A phenylalanine on a strand, with helices nearby, is the most distinctive residue of this binding site. The target is a FliH/HrpE domain-containing protein from Desulfitobacterium, annotated for flagellar assembly and type III secretion, and its partner is a 63-residue minibinder. Every structure and every effect on binding described here is predicted, and none is measured.

Target sequence: MGKHLSVVHERSESLPREDEFPRLEGEEKWEPSTVAVDEAEDEKAKEIIAEAEAIRAQAQIELEKAREEAAEILEKVRVEGEAAALKLREEVSHQAYEEGYARGLAQGLQEGTAQGEREAERMKAEARDILALAQRAAHEEWSKVDETLLRLALKVAERILRVRILEHPEQLLQRIRALSLLPEEREGWKLHVSTADYRWLSQCSDEINIPLLEDQTLTSGDCFLECTEGIFDARVEVQLERCEQLLREELRHDRLE

Starting binder: MRVLSSDGIALYLNIEAVYEKDNKLEIILKTGRILIAEIEEDDGETYLYLDRSGKRYRFRVER

Co-folded model of the target and the binder:
Amino acid sequence: MGKHLSVVHERSESLPREDEFPRLEGEEKWEPSTVAVDEAEDEKAKEIIAEAEAIRAQAQIELEKAREEAAEILEKVRVEGEAAALKLREEVSHQAYEEGYARGLAQGLQEGTAQGEREAERMKAEARDILALAQRAAHEEWSKVDETLLRLALKVAERILRVRILEHPEQLLQRIRALSLLPEEREGWKLHVSTADYRWLSQCSDEINIPLLEDQTLTSGDCFLECTEGIFDARVEVQLERCEQLLREELRHDRLE
Amino acid sequence: MRVLSSDGIALYLNIEAVYEKDNKLEIILKTGRILIAEIEEDDGETYLYLDRSGKRYRFRVER
């Protein structure tokens, strides 16, 4: 909205300066006037002055009209210029708003998308870490379950072996015979057997050529042979150690790990 | 040294010294006797073979 100033048409009217032609002092040349010539020349002089004044009056009317027309043109140009400026201001303002809005929207969308992508990648990385921890924890718990099951299986195997030993005591005699074949030197050898087995093995002395020694630390079915080469151990716990080795190999092989 | 057979017999030898030579162990017992045992590596395990009374015994070496 442009300021509209009412231009006051200030005319500085100064009286026309008519330069008086200075005359030298005391040198006024006065010529007598002639009356007869004066009347005819006076009448023509009045006509010339009157025509000159008419021309001047018409010229002033034309000058004033031209000034009015110029003022109207200036006012029209001023009004038109203010209207054009206002229209241009509105157009530029609207365009600047639209450009600012579009730029802000595009920037906000780009920044929001980039932030969302970064957050998504961080969450994925955390989820992978949690999954890896859970997988390790599950593997450790499965390993503990395997040990518990193995120990239970060995306990069951021991019970079955102990029952078989009681039902078939003659199998101990076969194990003693197998042991008797292992040492190459038989001097000073002794077969340790349980208290329960000592009683009936003593009655079978014809089948056993090894001095028997009663050993209170042994259970029925256990025996070990002591000789100069060392100890040949055929106790039930040694058989279970072999079973444990086989079972551990099966568990290691059968697991995906 | 303790070795364990597949038949469930553990052998505890009274060992003075052990020497490895050409895939064989020379086991010197405290009695002065020398045992010759063949060794075999199978699937990360070490096995000994002893011949006794016409039979060949396989023992797994425990460490």
């Amino acid at each position: 909205m442009g300021k509209h100033l009412s231009v006051v048409h200030e005319r500085s009217e100064s009286l026309p300066r008519e330069d008086e032609f200075p005359r030298l002092e005391g040198e006024e040349k006065w010529e007598p006037s002639t009356v007869a010539v004066d009347e005819a020349e006076d009448e023509k002089a009045k006509e010339i002055i009157a025509e000159a004044e008419a021309i001047r009056a018409q010229a002033q009317i034309e000058l004033e009209k031209a000034r009015e027309e110029a003022a109207e043109i200036l006012e029209k140009v001023r009004v038109e210029g203010e209207a054009a400026a206002l229209k241009l201001r509105e157009e530029v303002s609207h365009q600047a708003y639209e450009e600012g809005y579009a730029r802000g929207l595009a920037q906000g969308l780009q920044e929001g998308t980039a932030q969302g992508e970064r957050e998504a990648e961080r969450m994925k990385a955390e989820a992978r870490d949690i999954l890896a921890l859970a997988q390790r924890a599950a593997h450790e718990e499965w390993s503990k379950v395997d040990e518990t099951l193995l120990r239970l299986a060995l306990k069951v195997a021991e019970r079955i072996l102990r029952v078989r030993i009681l039902e078939h005591p003659e199998q101990l005699l076969q194990r003693i015979r197998a042991l008797s074949l292992l040492p190459e030197e038989r001097e000073g050898w002794k077969l340790h057997v349980s208290t329960a087995d000592y009683r009936w093995l003593s009655q079978c002395s014809d089948e056993i050529n090894i001095p028997l020694l009663e050993d209170q630390t042994l259970t029925s079915g256990d025996c070990f042979l002591e000789c100069t080469e060392g100890i040949f151990d055929a106790r039930v716990e040694v058989q279970l150690e072999r079973c444990e080795q086989l079972l551990r190999e099966e568990l290691r092989h059968d697991r995906l790990e | 040294m303790r070795v364990l057979s597949s038949d469930g017999i553990a052998l505890y030898l009274n060992i003075e010294a052990v020497y490895e030579k050409d895939n064989k162990l020379e086991i010197i017992l405290k009695t002065g006797r020398i045992l010759i045992a063949e060794i075999e590596e199978d699937d990360g395990e070490t096995y000994l073979y002893l011949d006794r009374s016409g039979k060949r015994y396989r023992f797994r070496v425990e460490r």

Residues numbered up to 63 belong to the binder, and higher numbers to the target. The phenylalanine is F232. The binder's second strand pairs with the target strand that carries it, through backbone hydrogen bonds from A10 to D233 and from Y12 to I231. On one flank lie the target's L179 and L182, and on the other a helix bearing V238, E241, R242 and Q245.

Each round makes one or two swaps in the reference, the best design so far, and is compared with it.

## Round 1: L11A

L11A is level with the reference by the score and is not kept. Alanine packs against F232, as leucine does, so this contact seems not to need a long side chain. Elsewhere, D7 gains a backbone hydrogen bond to R175, and Y12 stops packing against D233.

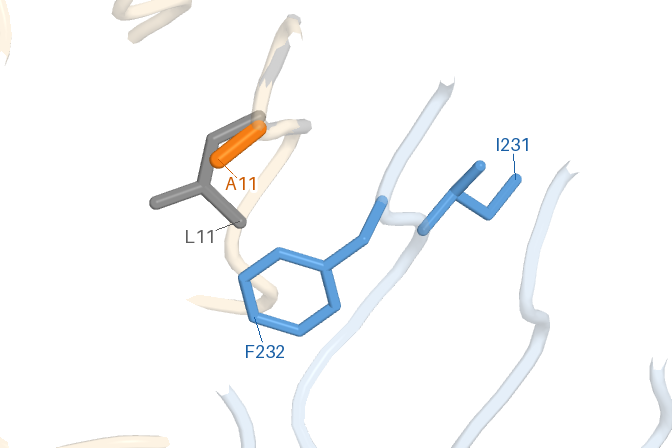
L11A beside target I231 and F232, with the old side chain gray, the new one orange and target residues blue. In every panel, a dashed line is a polar contact in that particular model; the discussion ignores those that don't recur across predictions.

## Round 2: A10L

By the score, A10L is inferior. Alanine pairs with the D233 backbone and rests against V238, whereas the leucine variant has no reliably predicted binding mode. A bulky, branched group may crowd V238 and disturb the strand pairing.

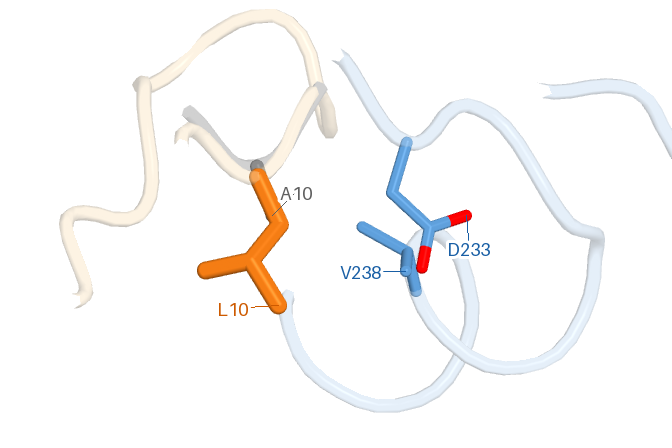
A10L with target D233 and V238.

## Round 3: I34T and R60Q

Together, I34T and R60Q leave the score about unchanged, and neither is kept. Position 34 has no consistent target contact with either residue. R60 lies against Q245, while glutamine instead hydrogen-bonds to R242. D7 gains the backbone bond to R175, but E62 loses its hydrogen bond to Q245, so gains and losses may cancel.

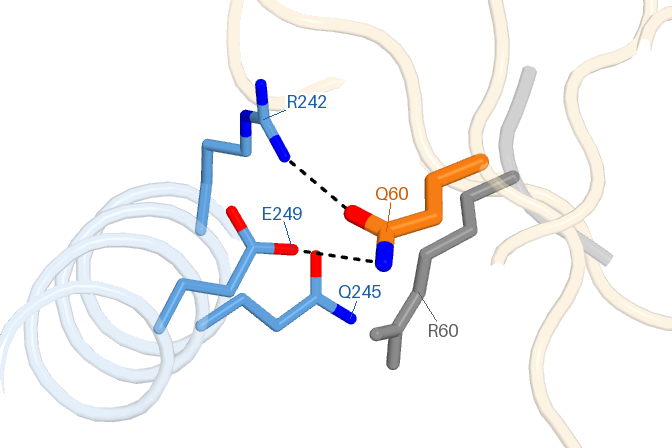
R60Q near target R242, Q245 and E249.

## Round 4: T46I and S53N

The design with T46I and S53N ties with the reference, which stays. Neither residue at 46 holds a contact with the target. In the loop at 53, asparagine preserves serine's hydrogen bond to the L181 backbone, suggesting that either small polar group can serve. The bond from E62 to Q245 is again lost.

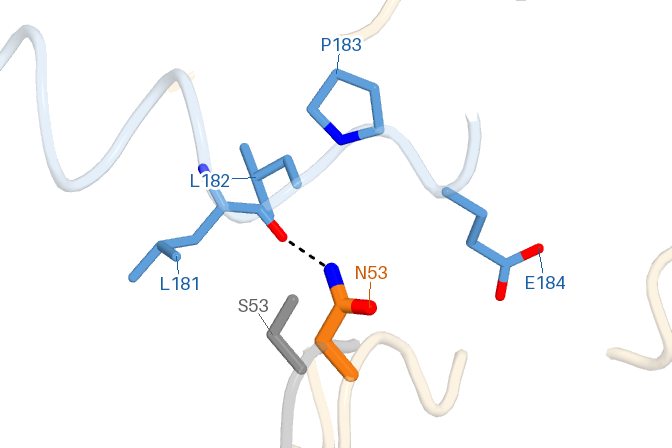
S53N alongside target L181, L182, P183 and E184.

## Round 5: R52Y

R52Y scores about the same and is set aside. Arginine hydrogen-bonds to the L182 backbone, packs against L182 and E184, and forms a salt bridge with E229. Tyrosine hydrogen-bonds to E229 and packs against both it and F232.

Other contacts shift too. S53 moves its bond from L181 to L182, K55 replaces Y57 against L182, T31 leaves T228, and R58 forms a salt bridge with E249. A different polar and aromatic network apparently compensates for the arginine.

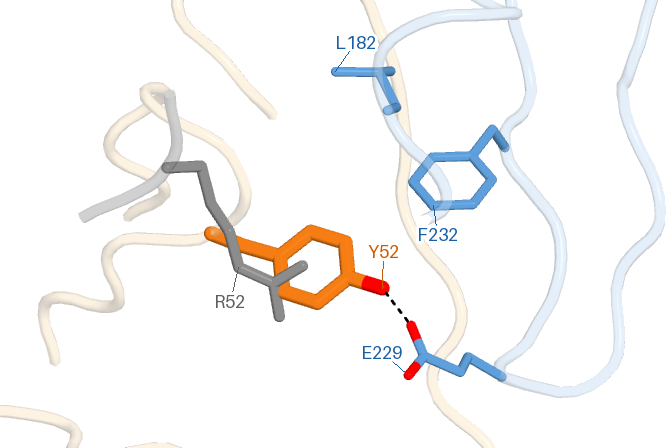
R52Y with target L182, E229 and F232, the old binder overlaid on the new pose.

## Round 6: A10Y

A10Y is inferior by the score. In place of alanine's contacts with D233 and V238, the prediction offers no dependable arrangement of the complex. As with leucine, the likely difficulty is fitting a large side chain between the paired strands and the helix.

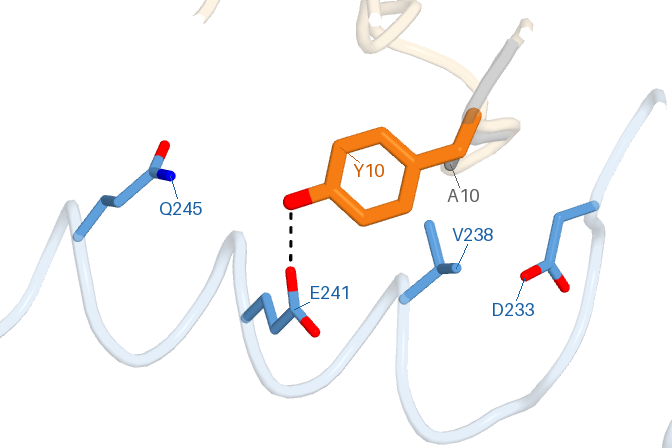
A10Y among target D233, V238, E241 and Q245.

## Round 7: D7V

The score rates D7V inferior to the reference. Aspartate and valine both only graze R175, so the contacts do not explain the drop. Aspartate may suit the shape of this loop better, or its charge may attract the arginine from a distance.

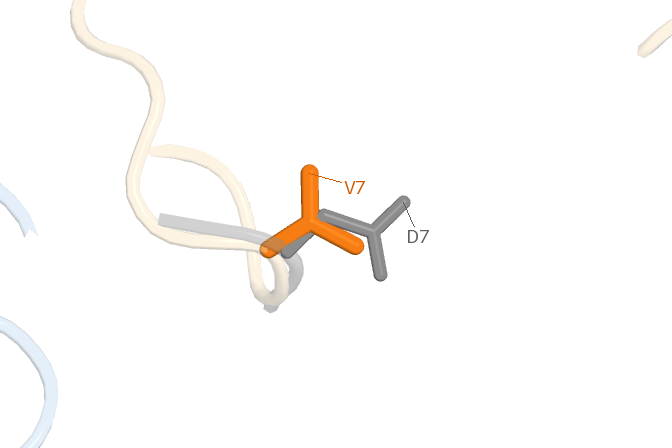
D7V, with no target residue near enough to be drawn.

## Round 8: L29N and R52M

With L29N and R52M, the design is far inferior by the score. In the reference, L29 packs against E229, while R52 links E229, L182 and E184. The variant cannot be placed on the target with confidence. Methionine lacks the polar tip that arginine and tyrosine share, and asparagine removes hydrophobic surface at 29. Either change, or both, could be responsible.

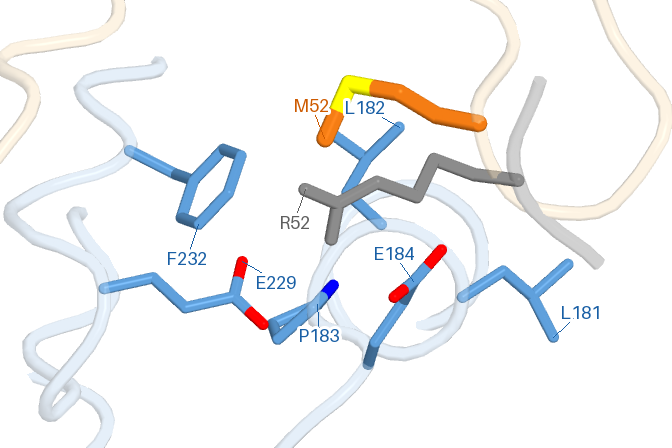
R52M near target L182, E184, E229 and F232.

## Round 9: A10N

A10N comes out even with the reference and is not adopted. Asparagine retains both the backbone bond to D233 and the packing against V238. E62 loses its bond to Q245, along with an unfavorable approach to E241.

Position 10 therefore accepts more than alanine. Asparagine's compact, flat, polar amide may fit an edge that the bulkier leucine and tyrosine cannot.

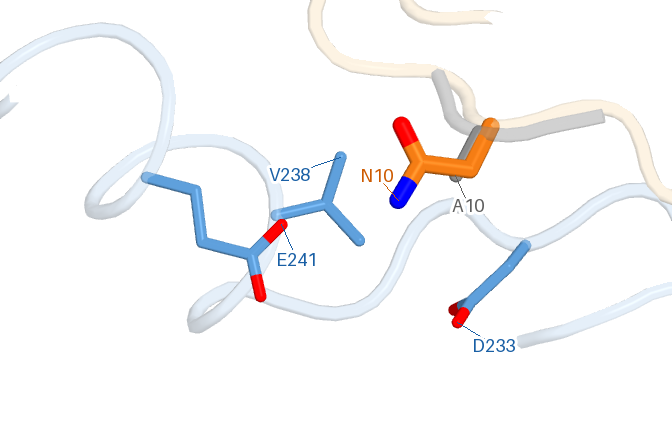
A10N beside target D233, V238 and E241.

## Round 10: L4E and A10V

Combining L4E with A10V gives a design that is inferior by the score. The contacts of L4 with E241 and R242, and of A10 with D233 and V238, give way to an uncertain binding mode. Glutamate could be repelled by E241, and valine could crowd V238. This round cannot separate the two effects.

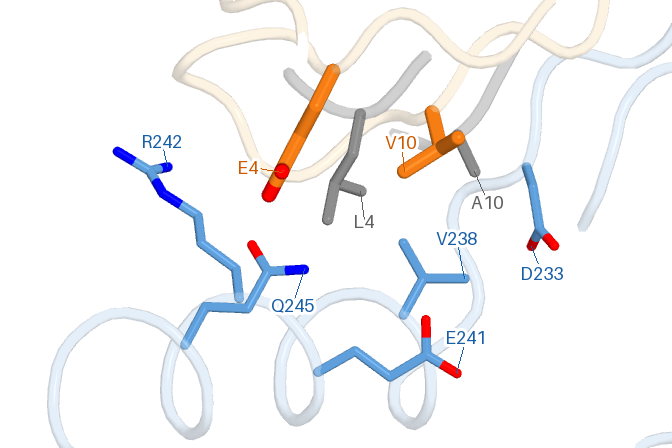
L4E and A10V with target D233, V238, E241, R242 and Q245.

## Round 11: L13A

L13A proves far inferior by the score. Leucine only brushes E229 and G230 here, yet with alanine no convincing complex is predicted. Such light contacts do not account for the loss. The leucine may support the binder's own fold, holding the pairing strand in position.

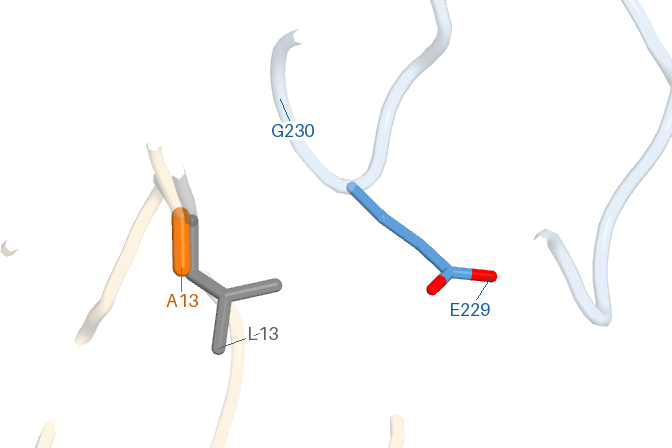
L13A near target E229 and G230.

## Round 12: S6D and R60Q

S6D with R60Q is superior by the score, and this design becomes the reference. Serine scarcely reaches R242, but aspartate forms a salt bridge with it. Q60 gives up arginine's packing against Q245 and hydrogen-bonds to R242 as well.

D7 gains its backbone bond to R175. On the debit side, R58 comes close to the like-charged R242, Y12 leaves D233, and E62 loses its bond to Q245. R60Q brought no gain alongside I34T, which points toward the new salt bridge, but S6D is never tested alone.

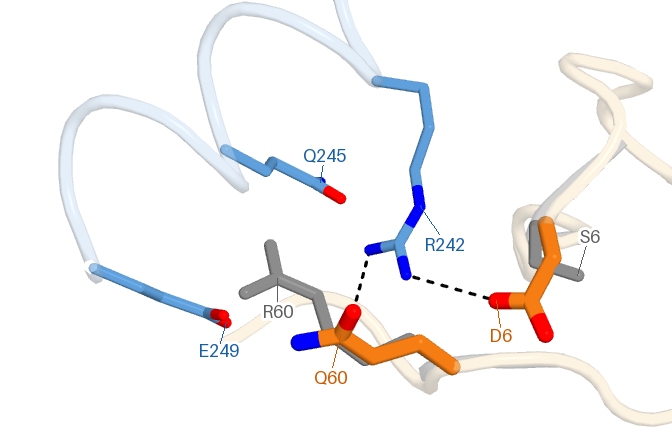
S6D and R60Q near target R242, Q245 and E249.

## Round 13: V3L

By the score, V3L is superior, and it is carried forward. Neither valine nor leucine keeps a contact with the target, so the interface offers no direct explanation. Better packing within the binder might steady the first strand, where R2 and L4 meet the target's helix.

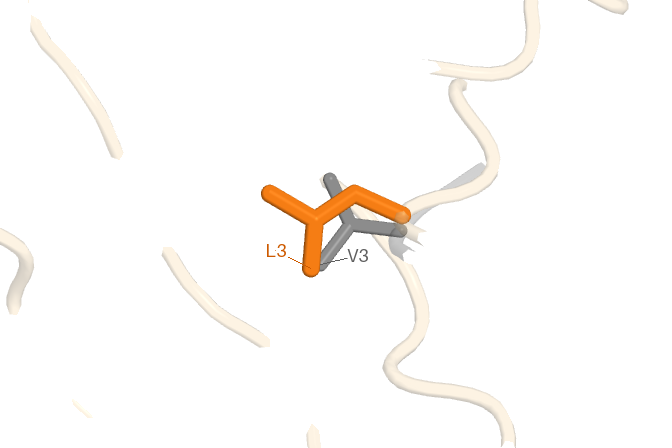
V3L, with no target residue close enough to appear.

## Round 14: S53K and F59I

The pair S53K and F59I is far inferior by the score. Lysine keeps the bond to the L181 backbone, adds one to the P183 backbone, and packs against L182 and E184. Isoleucine loses phenylalanine's faint contact with L182.

R58 gains a salt bridge with E249, but Y57 leaves L182, L29 leaves E229, and D7 loses its bond to R175. New contacts at one position can thus accompany a poorer overall fit, although neither swap can be singled out as the cause.

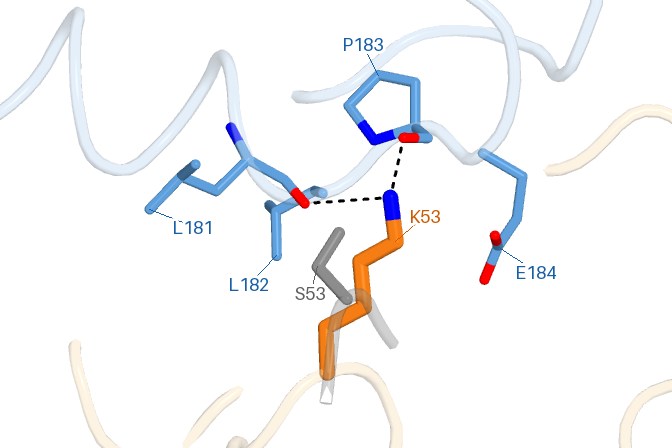
S53K beside target L181, L182, P183 and E184.

## Round 15: L13V

L13V is far inferior to the reference by the score. In the current reference, L13 packs against F232, whereas valine merely skims E229. The neighboring N14 also loses its bond to the T228 backbone and its packing against E229. Both shorter residues tried at 13 fare badly, suggesting that leucine's length helps seat this end of the strand.

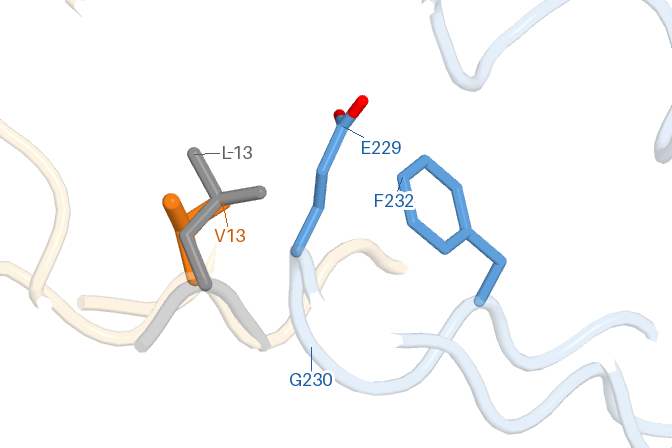
L13V with target E229, G230 and F232.

## Round 16: L11A

On the present reference, L11A is superior by the score and is kept. Alanine retains the contact with F232, and I9 now packs against that ring too. The smaller side chain plausibly makes room for its neighbor. The same swap was neutral in round 1, so its value appears to depend on the rest of the design.

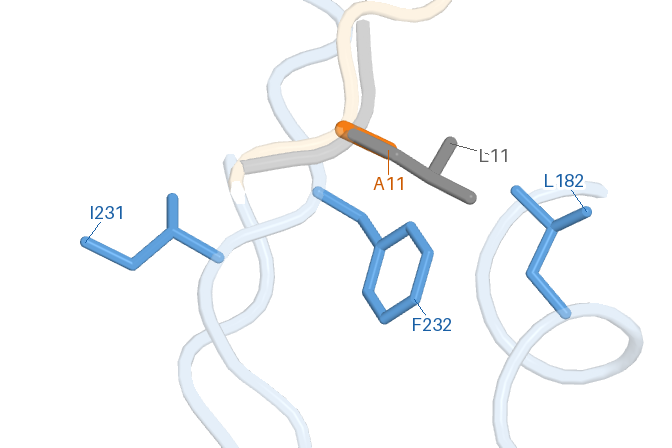
L11A among target L182, I231 and F232.

## The resulting design

The best design overall carries V3L, S6D, L11A and R60Q. It is far superior to the start by the score, and its interface is predicted with confidence.

Final binder: MRLLSDDGIAAYLNIEAVYEKDNKLEIILKTGRILIAEIEEDDGETYLYLDRSGKRYRFQVER

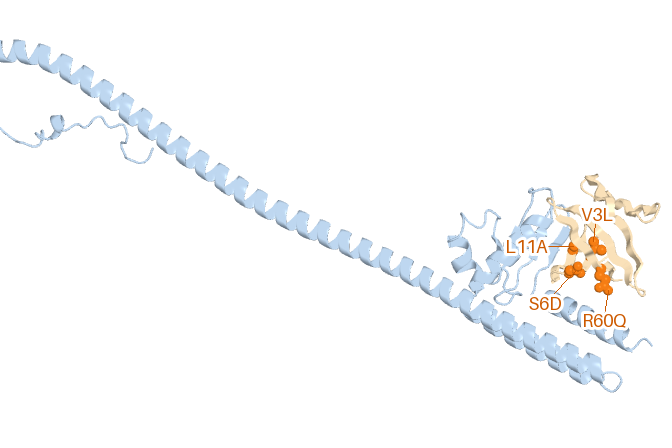
The final complex, with the target pale blue, the binder pale orange and side chains that differ from the start as orange spheres.

## What the target wants

The predictions favor a binder strand paired with the target's I231 and D233, continued by N14's bonds to T228 and E229. Around F232, they favor hydrophobic side chains of different sizes: isoleucine at 9, which also reaches A178, L179 and L182, alanine at 11, and leucine at 13. Position 10, against V238, does best with alanine or asparagine.

On the helix, the favored design meets E241 with R2 and surrounds R242 with L4, an acidic D6 and a neutral, polar Q60. Leucine at 3 seems to help indirectly. On the opposite flank, it keeps L29 against E229, R33 paired with E184 and E185, and Y57 against L182. Arginine or tyrosine at 52 can bond to E229, and serine or asparagine at 53 to the L181 backbone.

The predictions argue against shortening L13, placing leucine or tyrosine at 10, and replacing D7 with valine. They also disfavor the combinations L4E with A10V, L29N with R52M, and S53K with F59I, whose individual effects remain unresolved.